Target, the bacterial bifunctional protein HldE (possibly a single domain of it): MTPPLPASPRERIVDLAEAAEFARDRQRRGLRVVFANGCFDVLHAGHVSYLNDARQEGDALIVGINSDRSVREIKGPDRPIVPQEDRAELIAAMEAVDRVVIFDEPTAERCLRTIRPDVHAKGTDYTAETVPEREIARELGIRVAISGAPKTNASKQILRAVREQQTP

Starting minibinder, 74 residues: MTRKEEILEMLYKRAGGNRKLNSLINFIVQQLVENDIIDSITDKELKEYARKLFKYNGIRGPEYYLDEIFGDIN

Co-folded model of the target and the binder:
């Protein structure tokens, strides 16, 4: 069964309290909630792989996106290239993503304390030892997962499908 | 000028400086380059390639993004 066409991706962008309520509702139903976070400045295949794999760690996915100010503090004054609302909209447009929250802090510690997901997923540019939130995750009983293995099977199959549709 | 540069210049110009659209354009072109199809894909194939690419990757709502990026490519 195909899920219904979603409302605007912007409707899935919520504040931290709403994200926490979403997590509690899912957890009361016995569902596992994943939290993933990042700057997600200019979209690339690694972002897509990361979030699709993160979703496989549970039943629902909440994504935290660094605000423009937070990105500037982490990456310097030339970043971000893409404003936070646009970054959030693109991430919210992903089928894997249930809710998006924007946060101002350099790390996702406040998000983890408030949302209390079952799994915290980080991208492959981290290891379990380099995740900034590892100590708070341990304190709260949150499992840390590294997500985003490369997928190698897409573009040529897609181009072939495009060409097959265009045959007479 | 390389085919990559040609496609980026064409699509960025159509996007008119829209940073969200540029982000999607970068994603499309990255996939074309990483899979060695950028030199073989024609302009007429780009829109439908992007639609299928978004669907394959679970990016929903492709029509309004695609129409803004590609319009009616002739």

The binder meets HldE mainly through its second and third helices. Helix 2 lies across target residues V42 to V48 and I81 to L90, helix 3 runs along the target helix spanning A154 to Q165, and the following loop reaches target A93 and E95. All the structures and binding effects here come from computation rather than measurement. Each mutant is compared with the parent sequence, meaning the best design so far.

## Mutant 1: F27K

Basically, F27K pushes predicted binding sharply downward. Binder F27, on helix 2, rests against target L43, H44, A45 and V48, whereas the lysine mutant finds no reliable docked position. This largely nonpolar patch probably cannot compensate for burying a charge.

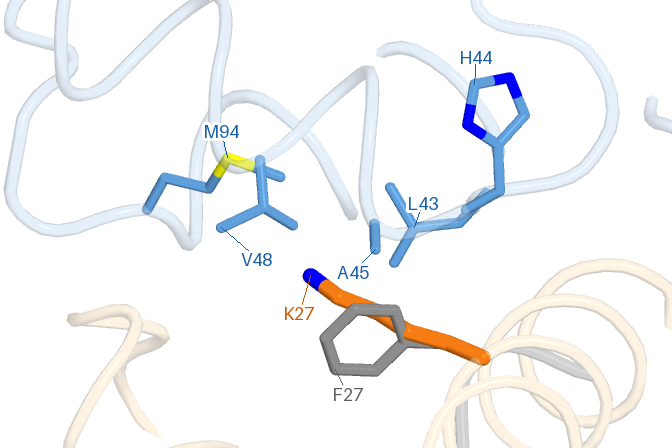
F27K laid onto the parent's pose, with the old side chain gray, the new one orange, and target L43, H44, A45, V48 and M94 blue. Only one of the repeated predictions is pictured each time, with dashes for its possible hydrogen bonds; the description keeps to bonds found in a majority of the models.

## Mutant 2: Y65E

One would expect the Y65E mutant to bind more weakly than the parent sequence. The tyrosine, on helix 4, hydrogen bonds to target E89, and with glutamate the binder's placement becomes uncertain. Repulsion between the two carboxylates is a plausible cause.

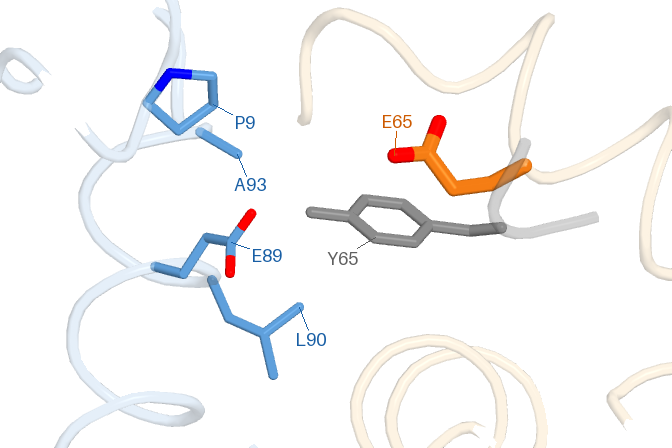
Y65E with target P9, E89, L90 and A93.

## Mutant 3: K20V

Should the binder carry K20V, its affinity is predicted to rise substantially. The helix 2 lysine lies against target D86, E89 and L90 and forms a salt bridge with E89, while valine simply touches D86 and E89. Elsewhere, binder R19 reaches target D86 and binder R60 bonds to the target M94 backbone, though binder S23 and Y65 lose hydrogen bonds. Perhaps stripping water from the lysine costs more than its salt bridge returns. This mutant becomes the parent sequence.

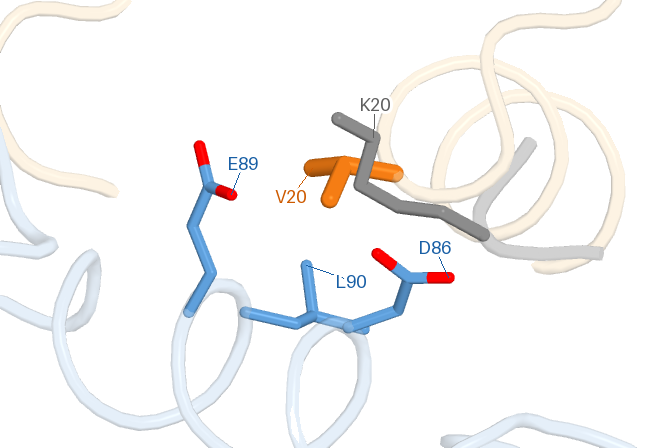
K20V with target D86, E89 and L90.

## Mutant 4: F27L and N35Q

Together, F27L and N35Q push modelled binding far downward. Leucine still touches target H44 and A45 but loses L43 and V48. At the end of helix 2, glutamine gives up the asparagine's hydrogen bond to target S155 and its contact with K156. An underfilled pocket at position 27 is a reasonable suspect, but the two effects cannot be separated.

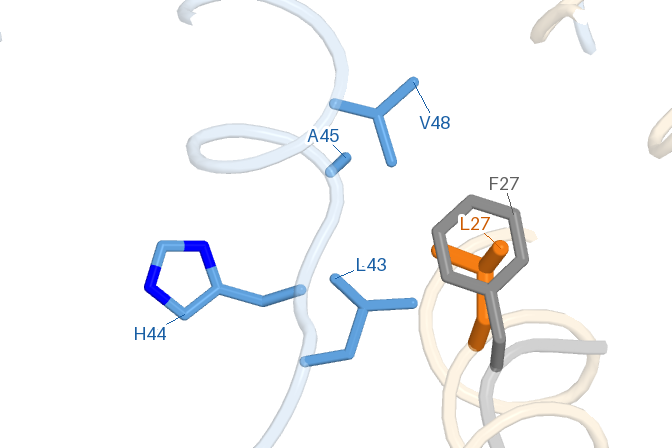
F27L with target L43, H44, A45 and V48.

## Mutant 5: N35Y

One would expect N35Y to loosen the binder's hold. Tyrosine leans on target N153 and S155, without the S155 hydrogen bond or the K156 contact. A bulky ring may fit poorly at the polar start of this target helix.

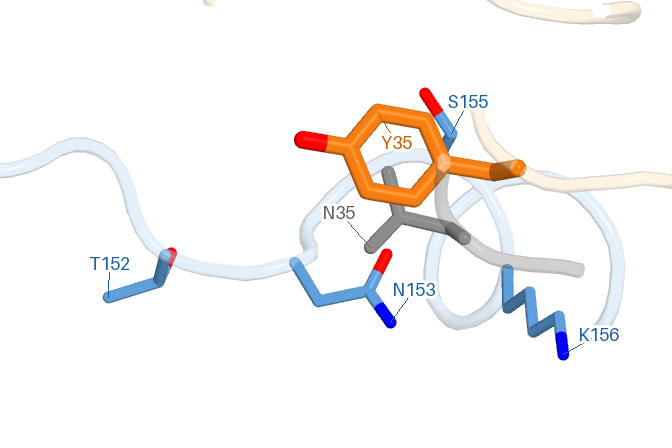
N35Y with target T152, N153, S155 and K156.

## Mutant 6: R60E

Should the binder carry R60E, its computed affinity falls steeply. Arginine, in the loop after helix 3, sits near the like charge of target R12 but hydrogen bonds to the target backbone at M94, E95 and V97. Glutamate gains a salt bridge with R12 and keeps the main-chain bond to target A93, yet loses those other bonds. A carboxylate cannot donate to backbone carbonyls, which apparently matters more here than pairing charges.

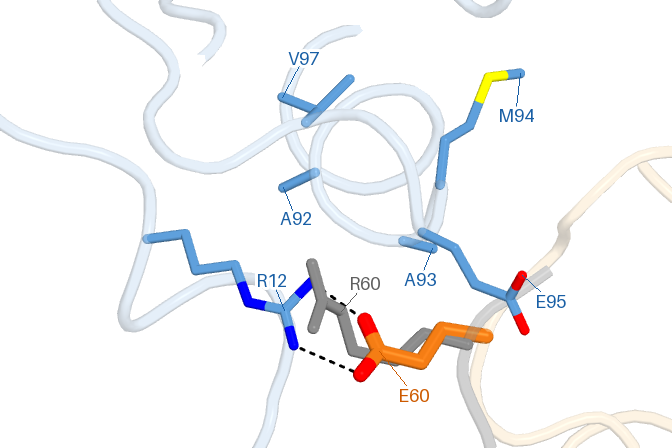
R60E with target R12, A92, A93, M94, E95 and V97.

## Mutant 7: Y65F

In essence, Y65F moves predicted binding downward. Both rings rest on target A93, and the parent already lacks the hydrogen bond to target E89. Binder R19 loses its packing against target D86, but the local contacts do not explain why the hydroxyl helps.

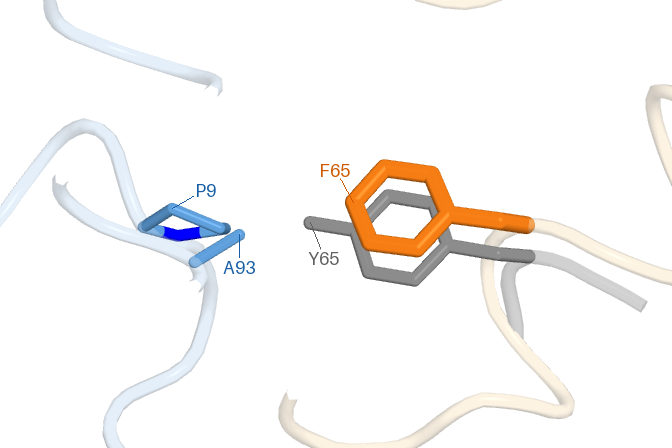
Y65F with target P9 and A93.

## Mutant 8: Q31E

The Q31E mutant would be expected to bind less tightly than its parent. The helix 2 glutamine only grazes target A45 and S155, while glutamate hydrogen bonds to S155. The new bond may not repay the cost of partly burying a charge.

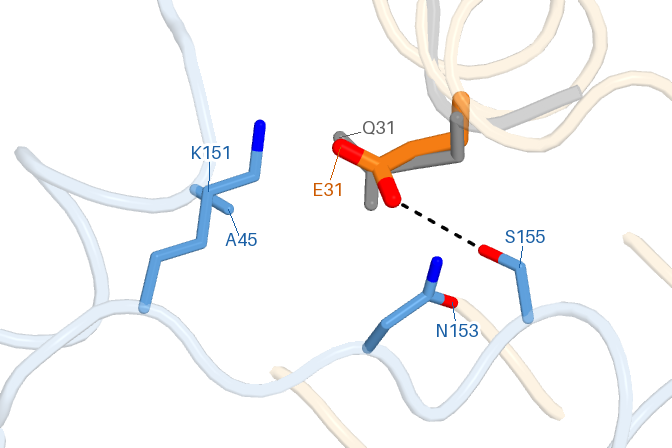
Q31E with target A45, K151, N153 and S155.

## Mutant 9: Q31F and S40W

If the binder carries Q31F and S40W, its affinity is predicted to fall. Phenylalanine settles against target A45, and tryptophan, in the loop after helix 2, merely preserves serine's main-chain hydrogen bond to target R163. These contacts offer no clear reason for the loss.

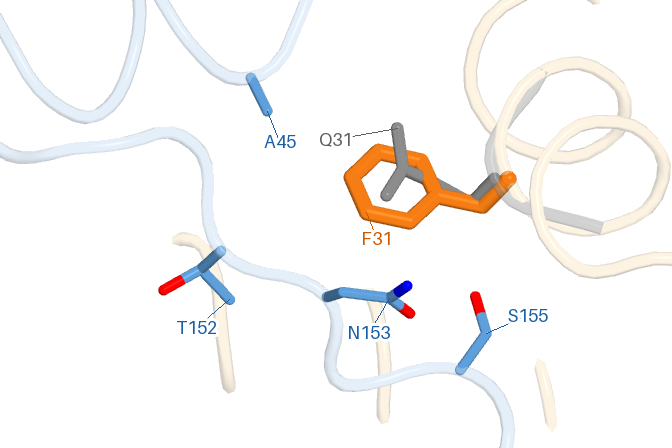
Q31F with target A45, T152, N153 and S155.

## Mutant 10: L24V

Basically, L24V drives computed binding a long way down. The helix 2 leucine sits against target L90, and with valine no convincing complex emerges. Valine is shorter and less comfortable in a helix, so both reach and helix stability may suffer.

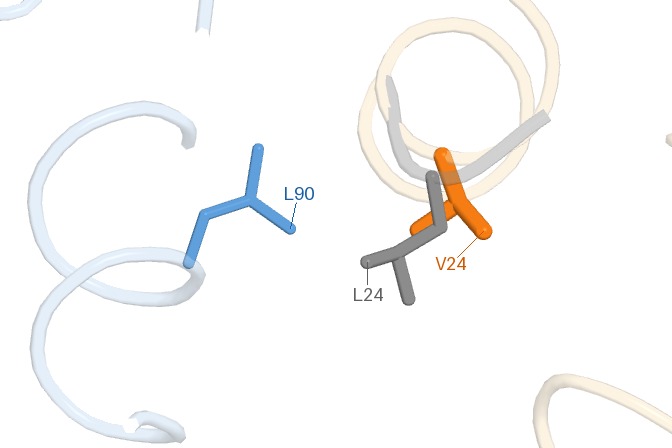
L24V with target L90.

## Mutant 11: R19I and R60Y

One would expect R19I with R60Y to bind more weakly than the parent sequence. On helix 2, isoleucine keeps arginine's contacts with target P83 and D86, minus the D86 salt bridge. Tyrosine touches target P6, A93 and E95 but forfeits the bonds to the M94, E95 and V97 backbone. That echoes R60E, although either substitution could contribute.

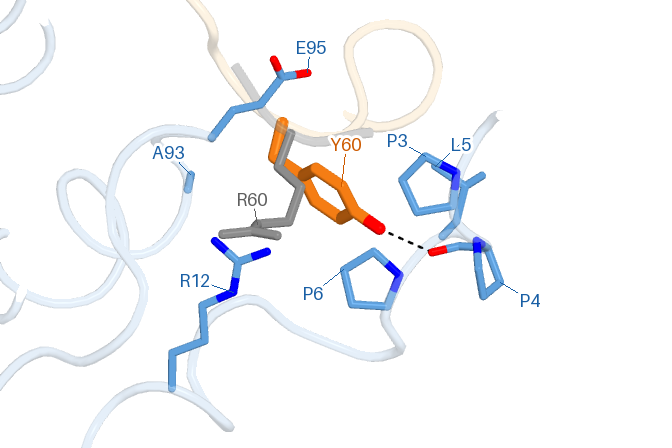
R60Y with target residues including P6, R12, A93 and E95.

## Mutant 12: N35D and Y65M

Should the binder carry N35D and Y65M, its modelled affinity drops heavily. Aspartate keeps the hydrogen bond to target S155 and also bonds to its backbone, while methionine fails to hold the ring's contact with target A93. Losing the tyrosine is unfavorable in the single mutants too, but the new charge may share the blame.

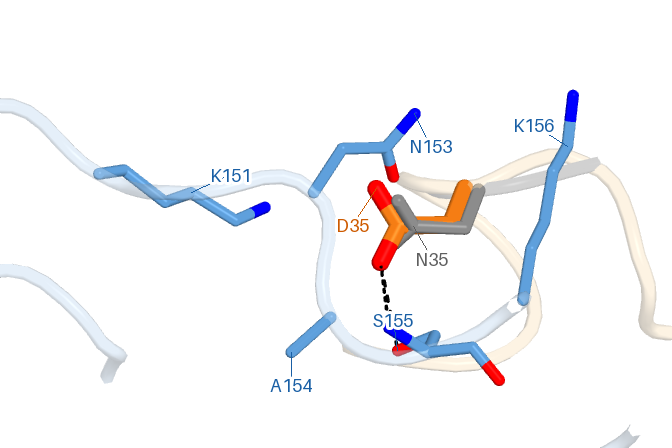
N35D with target K151, N153, A154, S155 and K156.

## Mutant 13: R19M and N35A

Together, R19M and N35A push predicted binding upward. Methionine gives up the salt bridge with target D86 but lies along V82 as well as P83 and D86. Alanine loses the hydrogen bond to target S155 and scarcely meets the surface. Meanwhile, the binder Q31 backbone bonds to target N153, and binder Y64 reaches target L5. Better nonpolar packing at 19, less crowding at 35, or both could be responsible. Both substitutions enter the parent sequence.

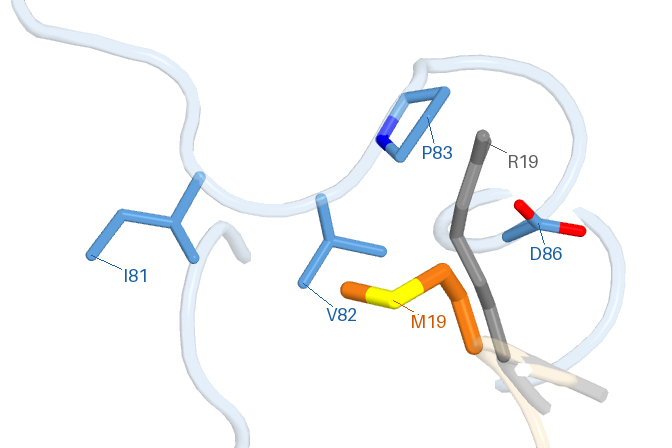
R19M with target I81, V82, P83 and D86.

## Mutant 14: I41V and Y65L

With I41V and Y65L, one would expect weaker binding than the new parent's. The loop isoleucine rests on target L159, which valine only brushes. Leucine loses the ring's contact with target A93, and binder R60 loses its packing against target M94 and its bond to the V97 backbone. Either shorter side chain could be leaving a gap.

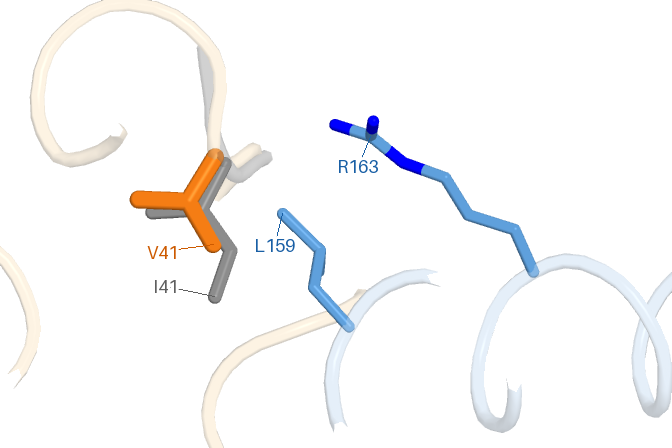
I41V with target L159 and R163.

## Mutant 15: N57I

Should the binder carry N57I, its affinity is expected to rise. At the end of helix 3, both side chains touch target V48, and the mutant regains a main-chain hydrogen bond to target N52 seen in the starting design. Isoleucine is probably a better neighbor for valine than a polar amide is. The substitution is kept.

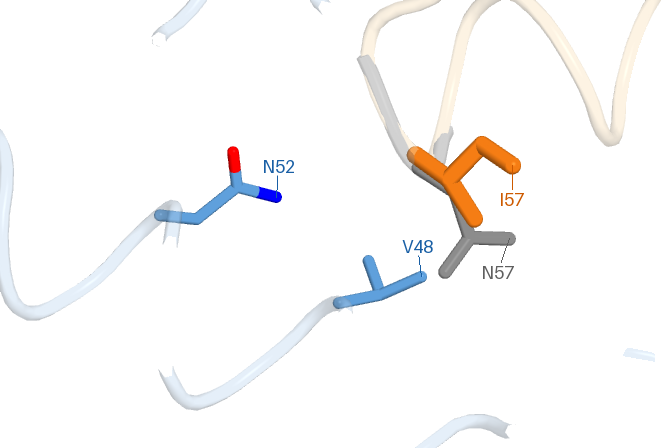
N57I with target V48 and N52.

## What HldE wants from a binder

The best design combines R19M, K20V, N35A and N57I. Its interface is modelled with confidence, and it is predicted to bind far better than the start.

Final sequence: MTRKEEILEMLYKRAGGNMVLNSLINFIVQQLVEADIIDSITDKELKEYARKLFKYIGIRGPEYYLDEIFGDIN

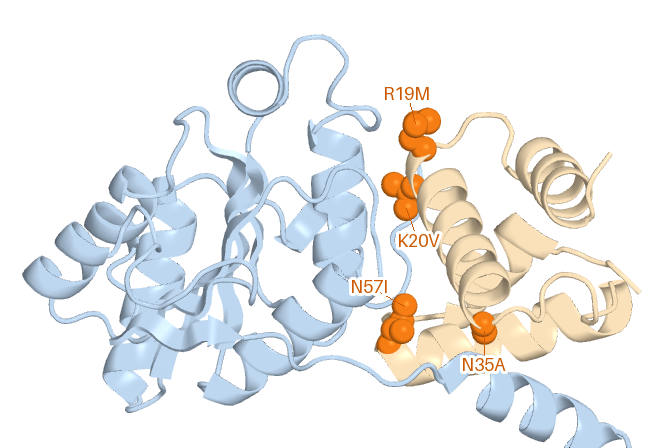
The final complex, with the target pale blue, the binder pale orange, and the R19M, K20V, N35A and N57I side chains as orange spheres.

The predictions favor a nonpolar core on helix 2, with binder F27 covering target L43, H44, A45 and V48, and binder L24 reaching target L90. They also favor valine at binder position 20, isoleucine at 57, and methionine at 19 together with alanine at 35. Position 60 does best with arginine, apparently as a donor to the target backbone, and position 65 with tyrosine. Binder E45, Y49, K52 and L53 line the target's last helix, but their preferences are untested.

The predictions argue against a lysine at 27, a valine at 24, a tyrosine at 35, and glutamate at 31, 60 or 65. On this surface, an added salt bridge or hydrogen bond does not by itself mean tighter predicted binding.